# Minibinder design against a bacterial DUF1795 domain-containing protein

Target sequence: MALLVAPTMAQPPTQGRDEPVTRFEQFMLTKGTVRVREYYEVGSLRGSLGSATFQVARAYTPGQRDYLLALQIHVTESGRLNRDRVGILDAEEVASLAAAIPQMTRMAETLRQGQDAQNTEVDFKGGSIQLTFFISKRGGAREGLAIKAGEIDSVTAFFEITDLGKIGDLLTQATAKIRELQQKR

Starting binder sequence: SEDEDEAEDLLAEWMRKLAEKDSFATFLFVDGYLDVMELIENGESPKPALQAMRDALRKKGVIQ

Co-folded model of the target and the binder:
């Protein structure tokens, strides 16, 4: 439904609080023209608290050849209010995040074998998404993974560190979809 | 129940404050959150667990 009242069951993408940090977000602030957004489902991940849904998005103005490609991650928090927020990565940032997953996975494996620090946080920020894991020196139950969308009034979902592999798989699928769309005009 | 609703609201507020700080205490909060929800599901009072979590968050400076 293309009503001015967007899907009323979920909060629309964040407006006004955060400055746009991607070309995709900047384009979507354009006024006075018709804007088209296409969404291509990739998959979702249910966390220990909250969830994340991954979609490739394409945006353009009708009649223009140029378009933008991005990954949208819909992060939904746990709780009665069930707030959600969309974080955006431009196409090149998706590649950077995908490349970071093996590094973060190897770091987690190393830290689990032993670390001098009482707690370690490792993160990657791309676009309006931040991926963070943390590991405690003792008590192996003190570890986890978080996906955060936005900066001000952000929404965070929590996962297991072993979900890094699943995130990597979703990013591979997103990258393949982006490449497919780049080959089409 | 009112106690269950209050617990869920409080846990959601604390989660937001932790997420804003990117605190290394975030993983401790997740474990506590799940423990509280389990108590509620079992019909037990969440208040002692919530008080312990509140005290820890204050000590870390996440809340007043």
């Amino acid at each position: 439904m293309a009503l001015l009242v967007a899907p009323t069951m979920a909060q629309p993408p964040t407006q006004g609080r955060d400055e746009p940090v991607t070309r995709f977000e900047q384009f979507m602030l354009t006024k006075g023209t018709v804007r088209v957004r296409e969404y291509y489902e990739v998959g979702s991940l249910r966390g220990s608290l909250g969830s994340a849904t991954f979609q490739v998005a394409r945006a353009y103005t009708p009649g223009q050849r140029d378009y933008l490609l991005a990954l949208q991650i819909h992060v939904t928090e746990s709780g009665r209010l069930n707030r959600d927020r969309v974080g955006i990565l431009d196409a090149e940032e998706v590649a950077s995040l995908a490349a970071a997953i093996p590094q973060m996975t190897r770091m987690a494996e190393t830290l689990r074998q032993g670390q001098d620090a009482q707690n370690t946080e490792v993160d990657f920020k791309g676009g309006s998404i931040q991926l963070t894991f943390f590991i405690s020196k003792r008590g192996g139950a003190r570890e986890g993974l978080a996906i955060k969308a936005g900066e001000i009034d952000s929404v965070t979902a929590f996962f297991e560190i072993t979900d890094l592999g699943k995130i990597g798989d979703l990013l591979t699928q997103a990258t393949a979809k982006i490449r497919e769309l780049q080959q089409k005009r | 129940s009112e106690d269950e609703d209050e617990a869920e609201d409080l846990l959601a507020e604390w989660m937001r404050k932790l997420a804003e700080k990117d605190s290394f205490a975030t993983f401790l909060f997740v474990d506590g959150y799940l423990d509280v929800m389990e108590l509620i599901e079992n019909g037990e009072s969440p208040k002692p667990a919530l008080q312990a979590m509140r005290d820890a968050l204050r000590k870390k400076g996440v809340i007043q």

All structures and outcomes described here were computed, and none was measured.

## Binder helices 1 and 2

Trial 1 made the replacements E8D and L28K and was predicted to be neutral. It shortened an acidic side chain in helix 1 and put a charge in place of a leucine in helix 2. Neither the start nor the variant had a reliably modelled position on the target, so no contacts could be compared. The starting sequence remained the working design.

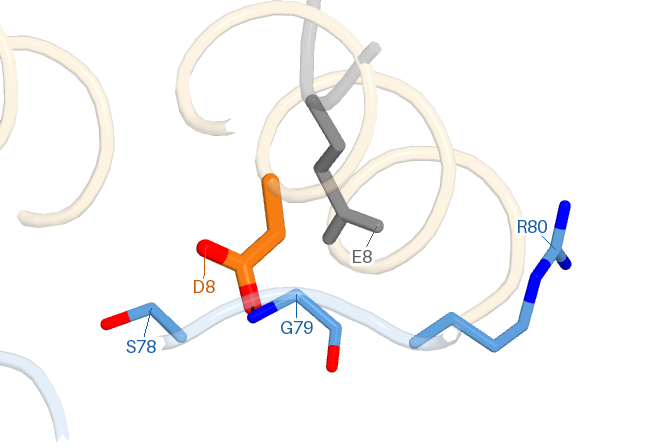
E8D near target Ser78, Gly79 and Arg80, with the old side chain in gray, the new one in orange and target residues in blue. In every panel, a dashed line is a polar contact in that particular model; the text counts only contacts that most of the models share.

Trial 2 combined E20D and F24M for a predicted gain, and both were carried forward. The binder now settled into a defined position. Its Asp20, in helix 1, hydrogen-bonded to Ser154 in a target loop, while its Met24, in helix 2, lay against the target's strand residues Asn119 and Phe134. A short hydrogen-bond acceptor and a flexible nonpolar side chain may both have suited these sites, but their contributions were not separated.

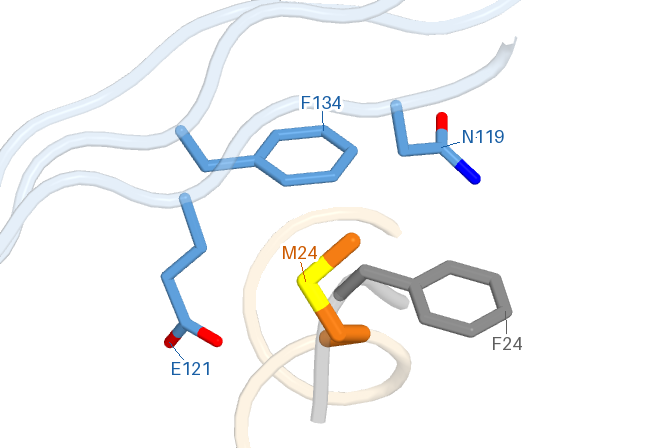
F24M beside target Asn119, Glu121 and Phe134.

In trial 3, D9L with F27Y brought a large predicted loss. Binder Asp9 had formed a salt bridge with target Arg80, and binder Phe27 had rested on a patch that included target Phe134, Gly144, Ala146 and Phe158. The variant could not be placed with confidence. Losing the charge pair or pushing a hydroxyl into that largely nonpolar patch could each have been responsible.

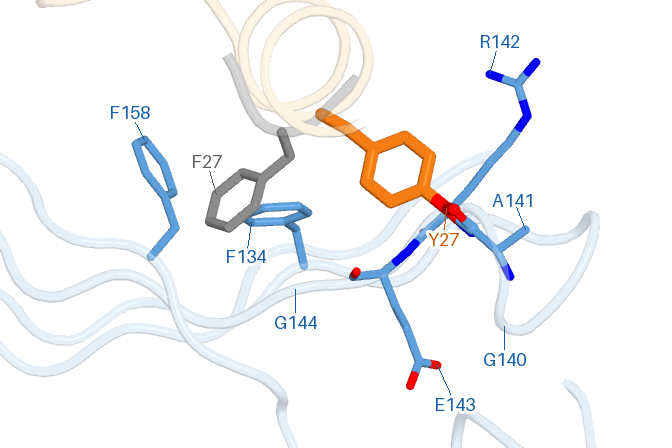
F27Y among target Phe134, Arg142, Gly144, Phe158 and their neighbors.

Trial 4, Y33F alone, was computed to be unfavorable. Binder Tyr33 in helix 2 had packed against Leu49 in a target loop, and without its hydroxyl the binding position became uncertain. Phenylalanine could have offered similar packing, so that contact did not explain the result.

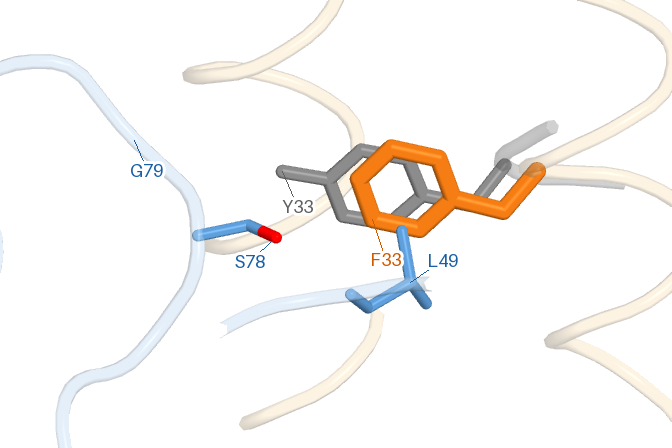
Y33F near target Leu49, Ser78 and Gly79.

The pairing of E8N and S23T in trial 5 was predicted to be strongly deleterious. Binder Glu8 had touched target Gly79, and binder Ser23, early in helix 2, had hydrogen-bonded to target Glu121. No dependable arrangement emerged for the variant. Threonine retains a hydroxyl, but its extra methyl may have crowded the site; the charge lost at position 8 was another possible cause.

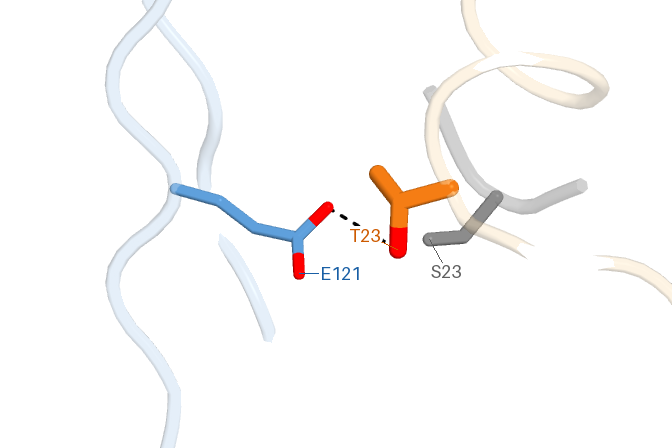
S23T beside target Glu121.

Trial 6 introduced R16F and Y33M, with a large predicted loss. Binder Arg16 in helix 1 had formed a salt bridge with target Glu77, although it also lay close to the like-charged Arg83. Phenylalanine could not preserve that bridge, and methionine removed the binder ring that had met target Leu49. With the variant's placement unresolved, neither replacement could be singled out.

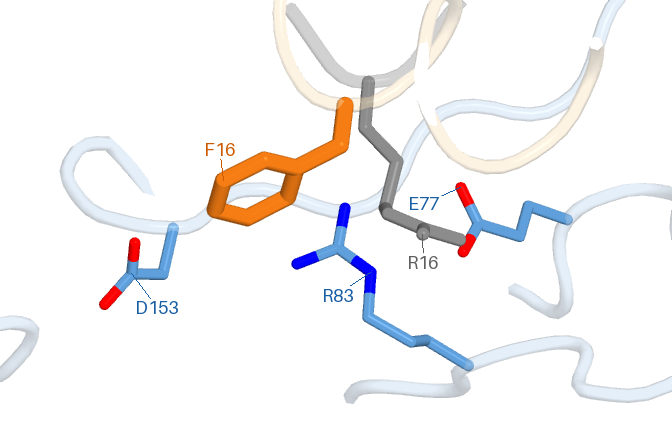
R16F near target Glu77, Arg83 and Asp153, with the variant laid onto the earlier design's pose.

A19Q and L28V, in trial 7, were computed to be highly unfavorable, and the complex again lacked a well-defined arrangement. Binder Ala19 had only grazed target Thr156, while binder Leu28 had packed against target Phe134. Glutamine may have needed more room than was available, or valine, which is shorter and less suited to a helix, may have supported the packing poorly. The working design was still that of trial 2.

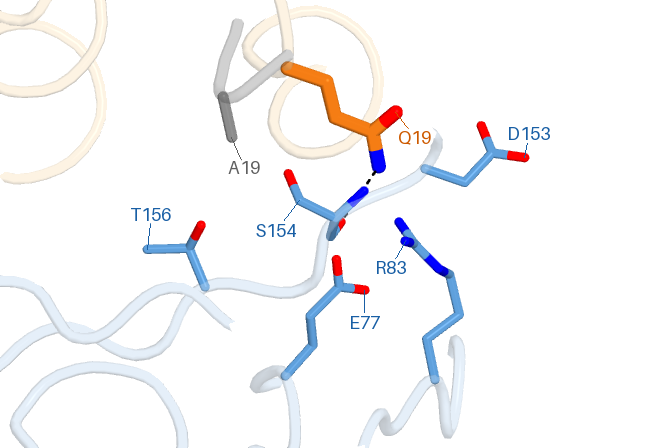
A19Q near target Glu77, Arg83, Asp153, Ser154 and Thr156.

## Helix 2 along the target's strands

Trial 8 joined D31G in helix 2 with L57A in helix 3 and gave a large predicted gain. Both entered the working design. Binder Asp31 had made no lasting target contact, whereas the backbone of Gly31 hydrogen-bonded to target Arg142. Position 57 had no stable contact in either form.

Elsewhere, binder Asp35 gained a salt bridge with Arg142, Leu11 reached target Leu49, and the Met24 backbone hydrogen-bonded to target Glu121. Binder Arg16 left both target Glu77 and Arg83. These scattered changes suggested that the binder had shifted into a better fit, though the credit could not be assigned to either replacement.

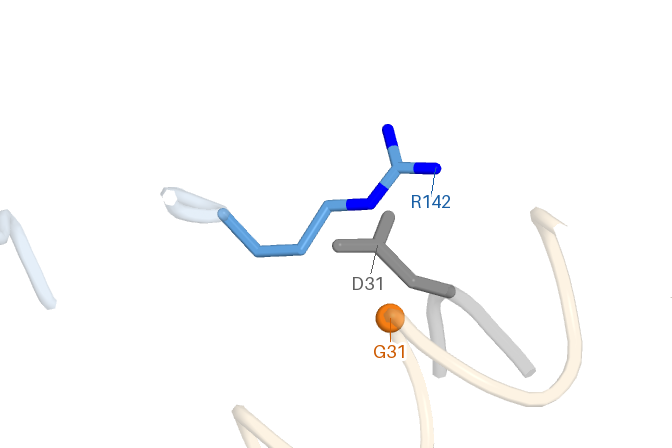
D31G beside target Arg142.

Trial 9, V30A with Y33H, was predicted to be strongly deleterious. Binder Val30 had bridged target Leu49 and Phe158, but alanine reached only Phe158. His33 merely brushed Leu49, as Tyr33 now did. Binder Leu34 picked up a Leu49 contact while Leu11 lost one, and the Met24 backbone bond to target Glu121 disappeared. Thinner nonpolar packing at position 30 was a plausible cause, although histidine may have contributed.

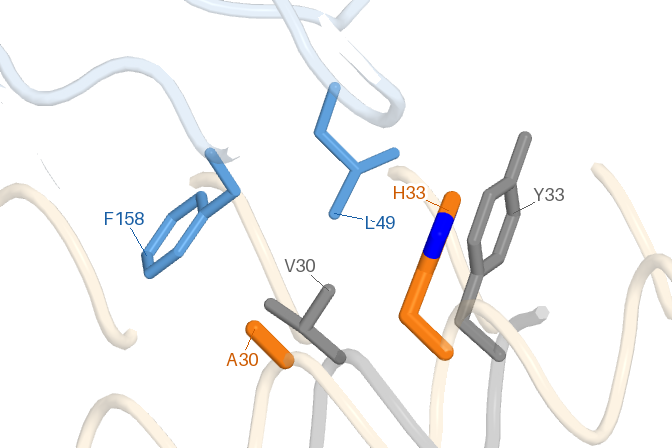
V30A and Y33H with target Leu49 and Phe158.

On its own, F27M produced a large predicted loss in trial 10. Methionine kept the binder in contact with target Phe134, Gly144, Leu145, Ala146 and Phe158, but no longer reached Thr132 or Phe133. Being nonpolar was apparently not enough. A broad, rigid ring probably covered this strand surface better than a flexible chain, particularly where Gly144 left the backbone exposed.

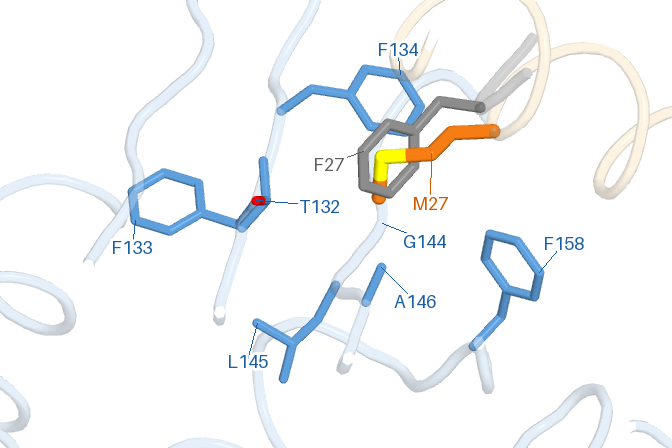
F27M against target Thr132, Phe133, Phe134, Gly144, Ala146 and Phe158.

Trial 11 tested G31M, which was predicted to be beneficial and was kept. The backbone hydrogen bond from binder Gly31 to target Arg142 gave way to side-chain packing against the same arginine. Binder Phe27 also reached Arg142, while Ser23 gained packing on target Phe134 and Met24 on Glu121. In exchange, binder Met15 and Thr26 left target Phe158, and Asp5 stopped packing on Arg80.

Methionine can lie along the nonpolar stem of an arginine, and it favors a helix more than glycine does. Either property could have helped, and the result showed that glycine itself was not required here.

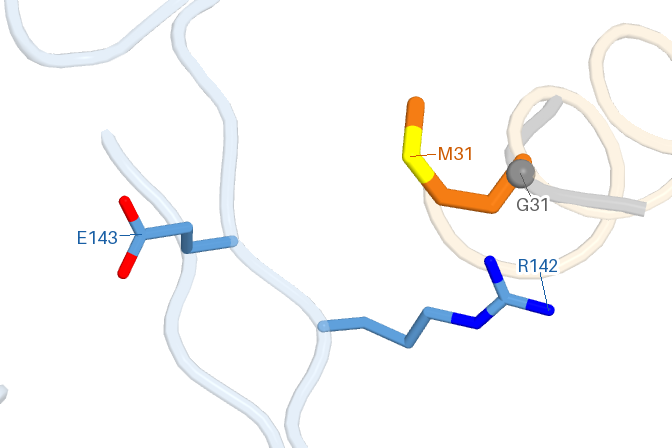
G31M beside target Arg142 and Glu143.

## The helix 1–2 junction and target Glu121

In trial 12, S23M together with M24F was computed to be highly unfavorable. Binder Met23 touched target Lys148, giving up the serine's hydrogen bond to Glu121 and its packing on Phe134. Binder Phe24 still met target Asn119 and Phe134, but lacked both the packing and the backbone hydrogen bond that Met24 had made with Glu121. The pair thus detached this part of the binder from Glu121, a likely reason for the loss.

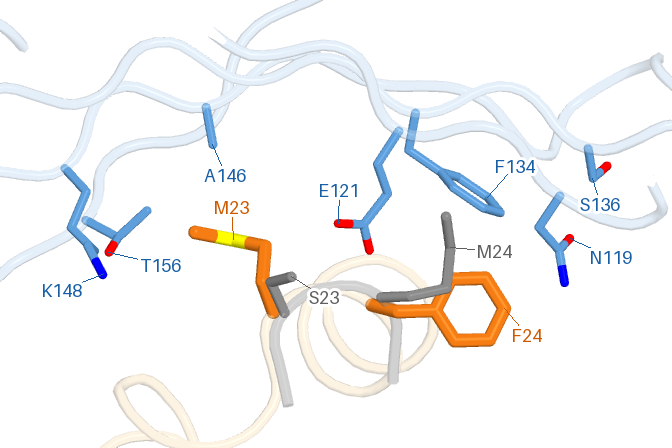
S23M and M24F near target Asn119, Glu121, Phe134 and Lys148.

Trial 13 paired D20P with M24F and was predicted to be deleterious. Binder Asp20 had hydrogen-bonded to target Ser154 and the backbone of Asp153, despite the nearby negative charge. Proline made no persistent contact. Binder Phe24 spread across target Asn119, Thr120, Glu121, Phe134 and Ser136, yet the backbone bond to Glu121 was again missing, and binder Leu28 lost its contact with target Arg142. Wider packing seemingly did not repay the lost hydrogen bonds, though proline might also have distorted the helix end.

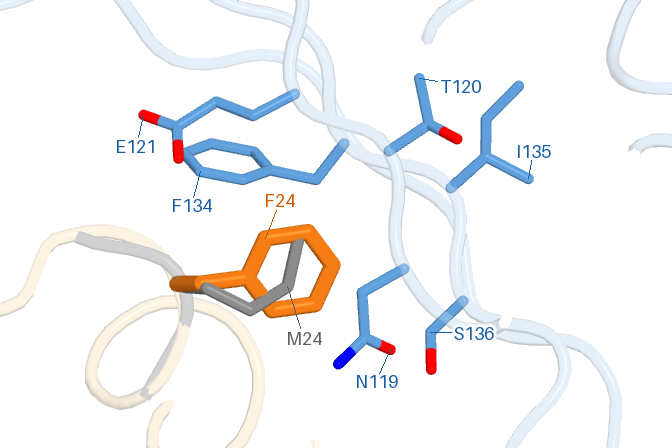
M24F against target Asn119, Thr120, Glu121, Phe134 and Ser136.

## Helix 3 and the face toward Leu49 and Phe158

K59E, in trial 14, was predicted to be neutral and was not adopted. Neither lysine nor glutamate at this position in binder helix 3 held a contact with the target, which probably explained why reversing the charge mattered so little.

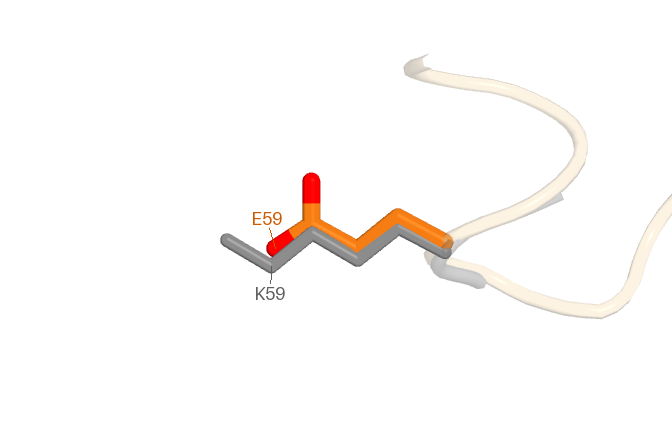
K59E, with no target residue close enough to be drawn.

Trial 15 combined F27M with V30T, and the predicted loss was large. Binder Met27 retained target Phe134, Gly144 and Phe158 but exchanged Arg142 and Glu143 for Leu145 and Ala146. Binder Thr30 touched target Leu49 and Phe158 just as valine had, while bringing a hydroxyl into nonpolar surroundings. New contacts from binder Met15 to Phe158, and from Leu28 and Met31 to Phe134, did not compensate. Since F27M alone had been costly in trial 10, it may have accounted for the result, leaving threonine's effect unknown.

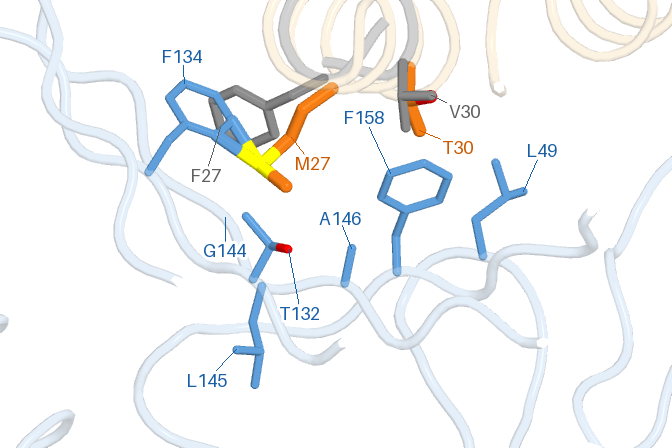
F27M and V30T with target Leu49, Phe134, Gly144, Ala146 and Phe158.

Trial 16 returned to Y33F, which this time was predicted to be neutral. Both rings only skimmed target Leu49, and binder Arg16 gained a contact with target Leu81. The contrast with trial 4 suggested that the effect of position 33 depended on the rest of the binder, where Tyr33 had since become peripheral. The working design kept its tyrosine.

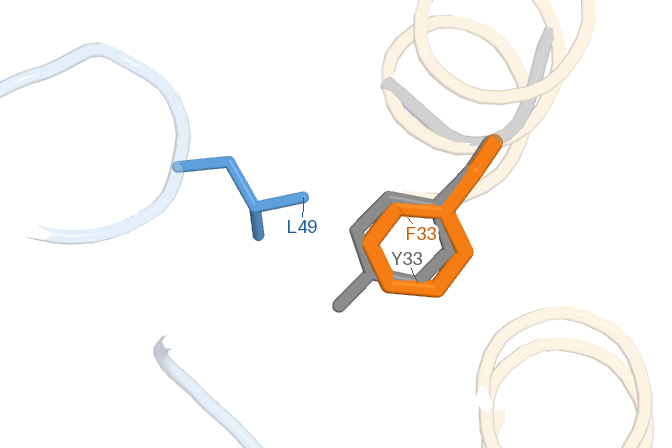
Y33F beside target Leu49.

## What the predictions favor at this interface

The best design overall came from trial 11 and differed from the start by E20D, F24M, D31M and L57A. It was a large predicted gain over the starting binder and had a confidently modelled interface.

Final binder sequence: SEDEDEAEDLLAEWMRKLADKDSMATFLFVMGYLDVMELIENGESPKPALQAMRDAARKKGVIQ

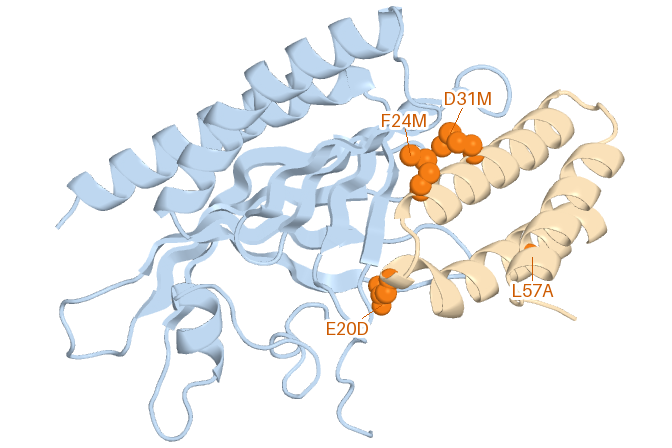
The whole final complex, with the target in pale blue, the binder in pale orange and side chains that differ from the start as orange spheres.

The predictions favored a nonpolar face of binder helix 2 laid across the target's strands. The clearest preference was for phenylalanine at binder position 27, against target Phe134, Gly144 and Phe158. Methionine at position 31 was favored over glycine beside target Arg142, which binder Leu28 also touched and Asp35 held in a salt bridge. Valine at position 30 supplied enough nonpolar bulk to span target Leu49 and Phe158.

At the helix junction, the favored combination was a short acceptor, Asp20, for the target's Asp153–Ser154 loop, a small hydroxyl, Ser23, for target Glu121, and a flexible Met24 against target Asn119, Glu121 and Phe134. Binder helix 1 completed the modelled interface, with acidic Asp5, Glu8 and Asp9 around target Arg80, Ala12 and Met15 on Leu81, and Leu11 on Leu49. None of these positions was tested in isolation.

The predictions argued most directly against methionine at binder position 27. Tyrosine there, a smaller or polar residue at 30, a larger one at 23, phenylalanine at 24, proline at 20 and loss of the acid at 9 also warranted caution, although each was tried only alongside another replacement. Once the interface had settled, the hydroxyl at position 33 and the charge at position 59 made little predicted difference.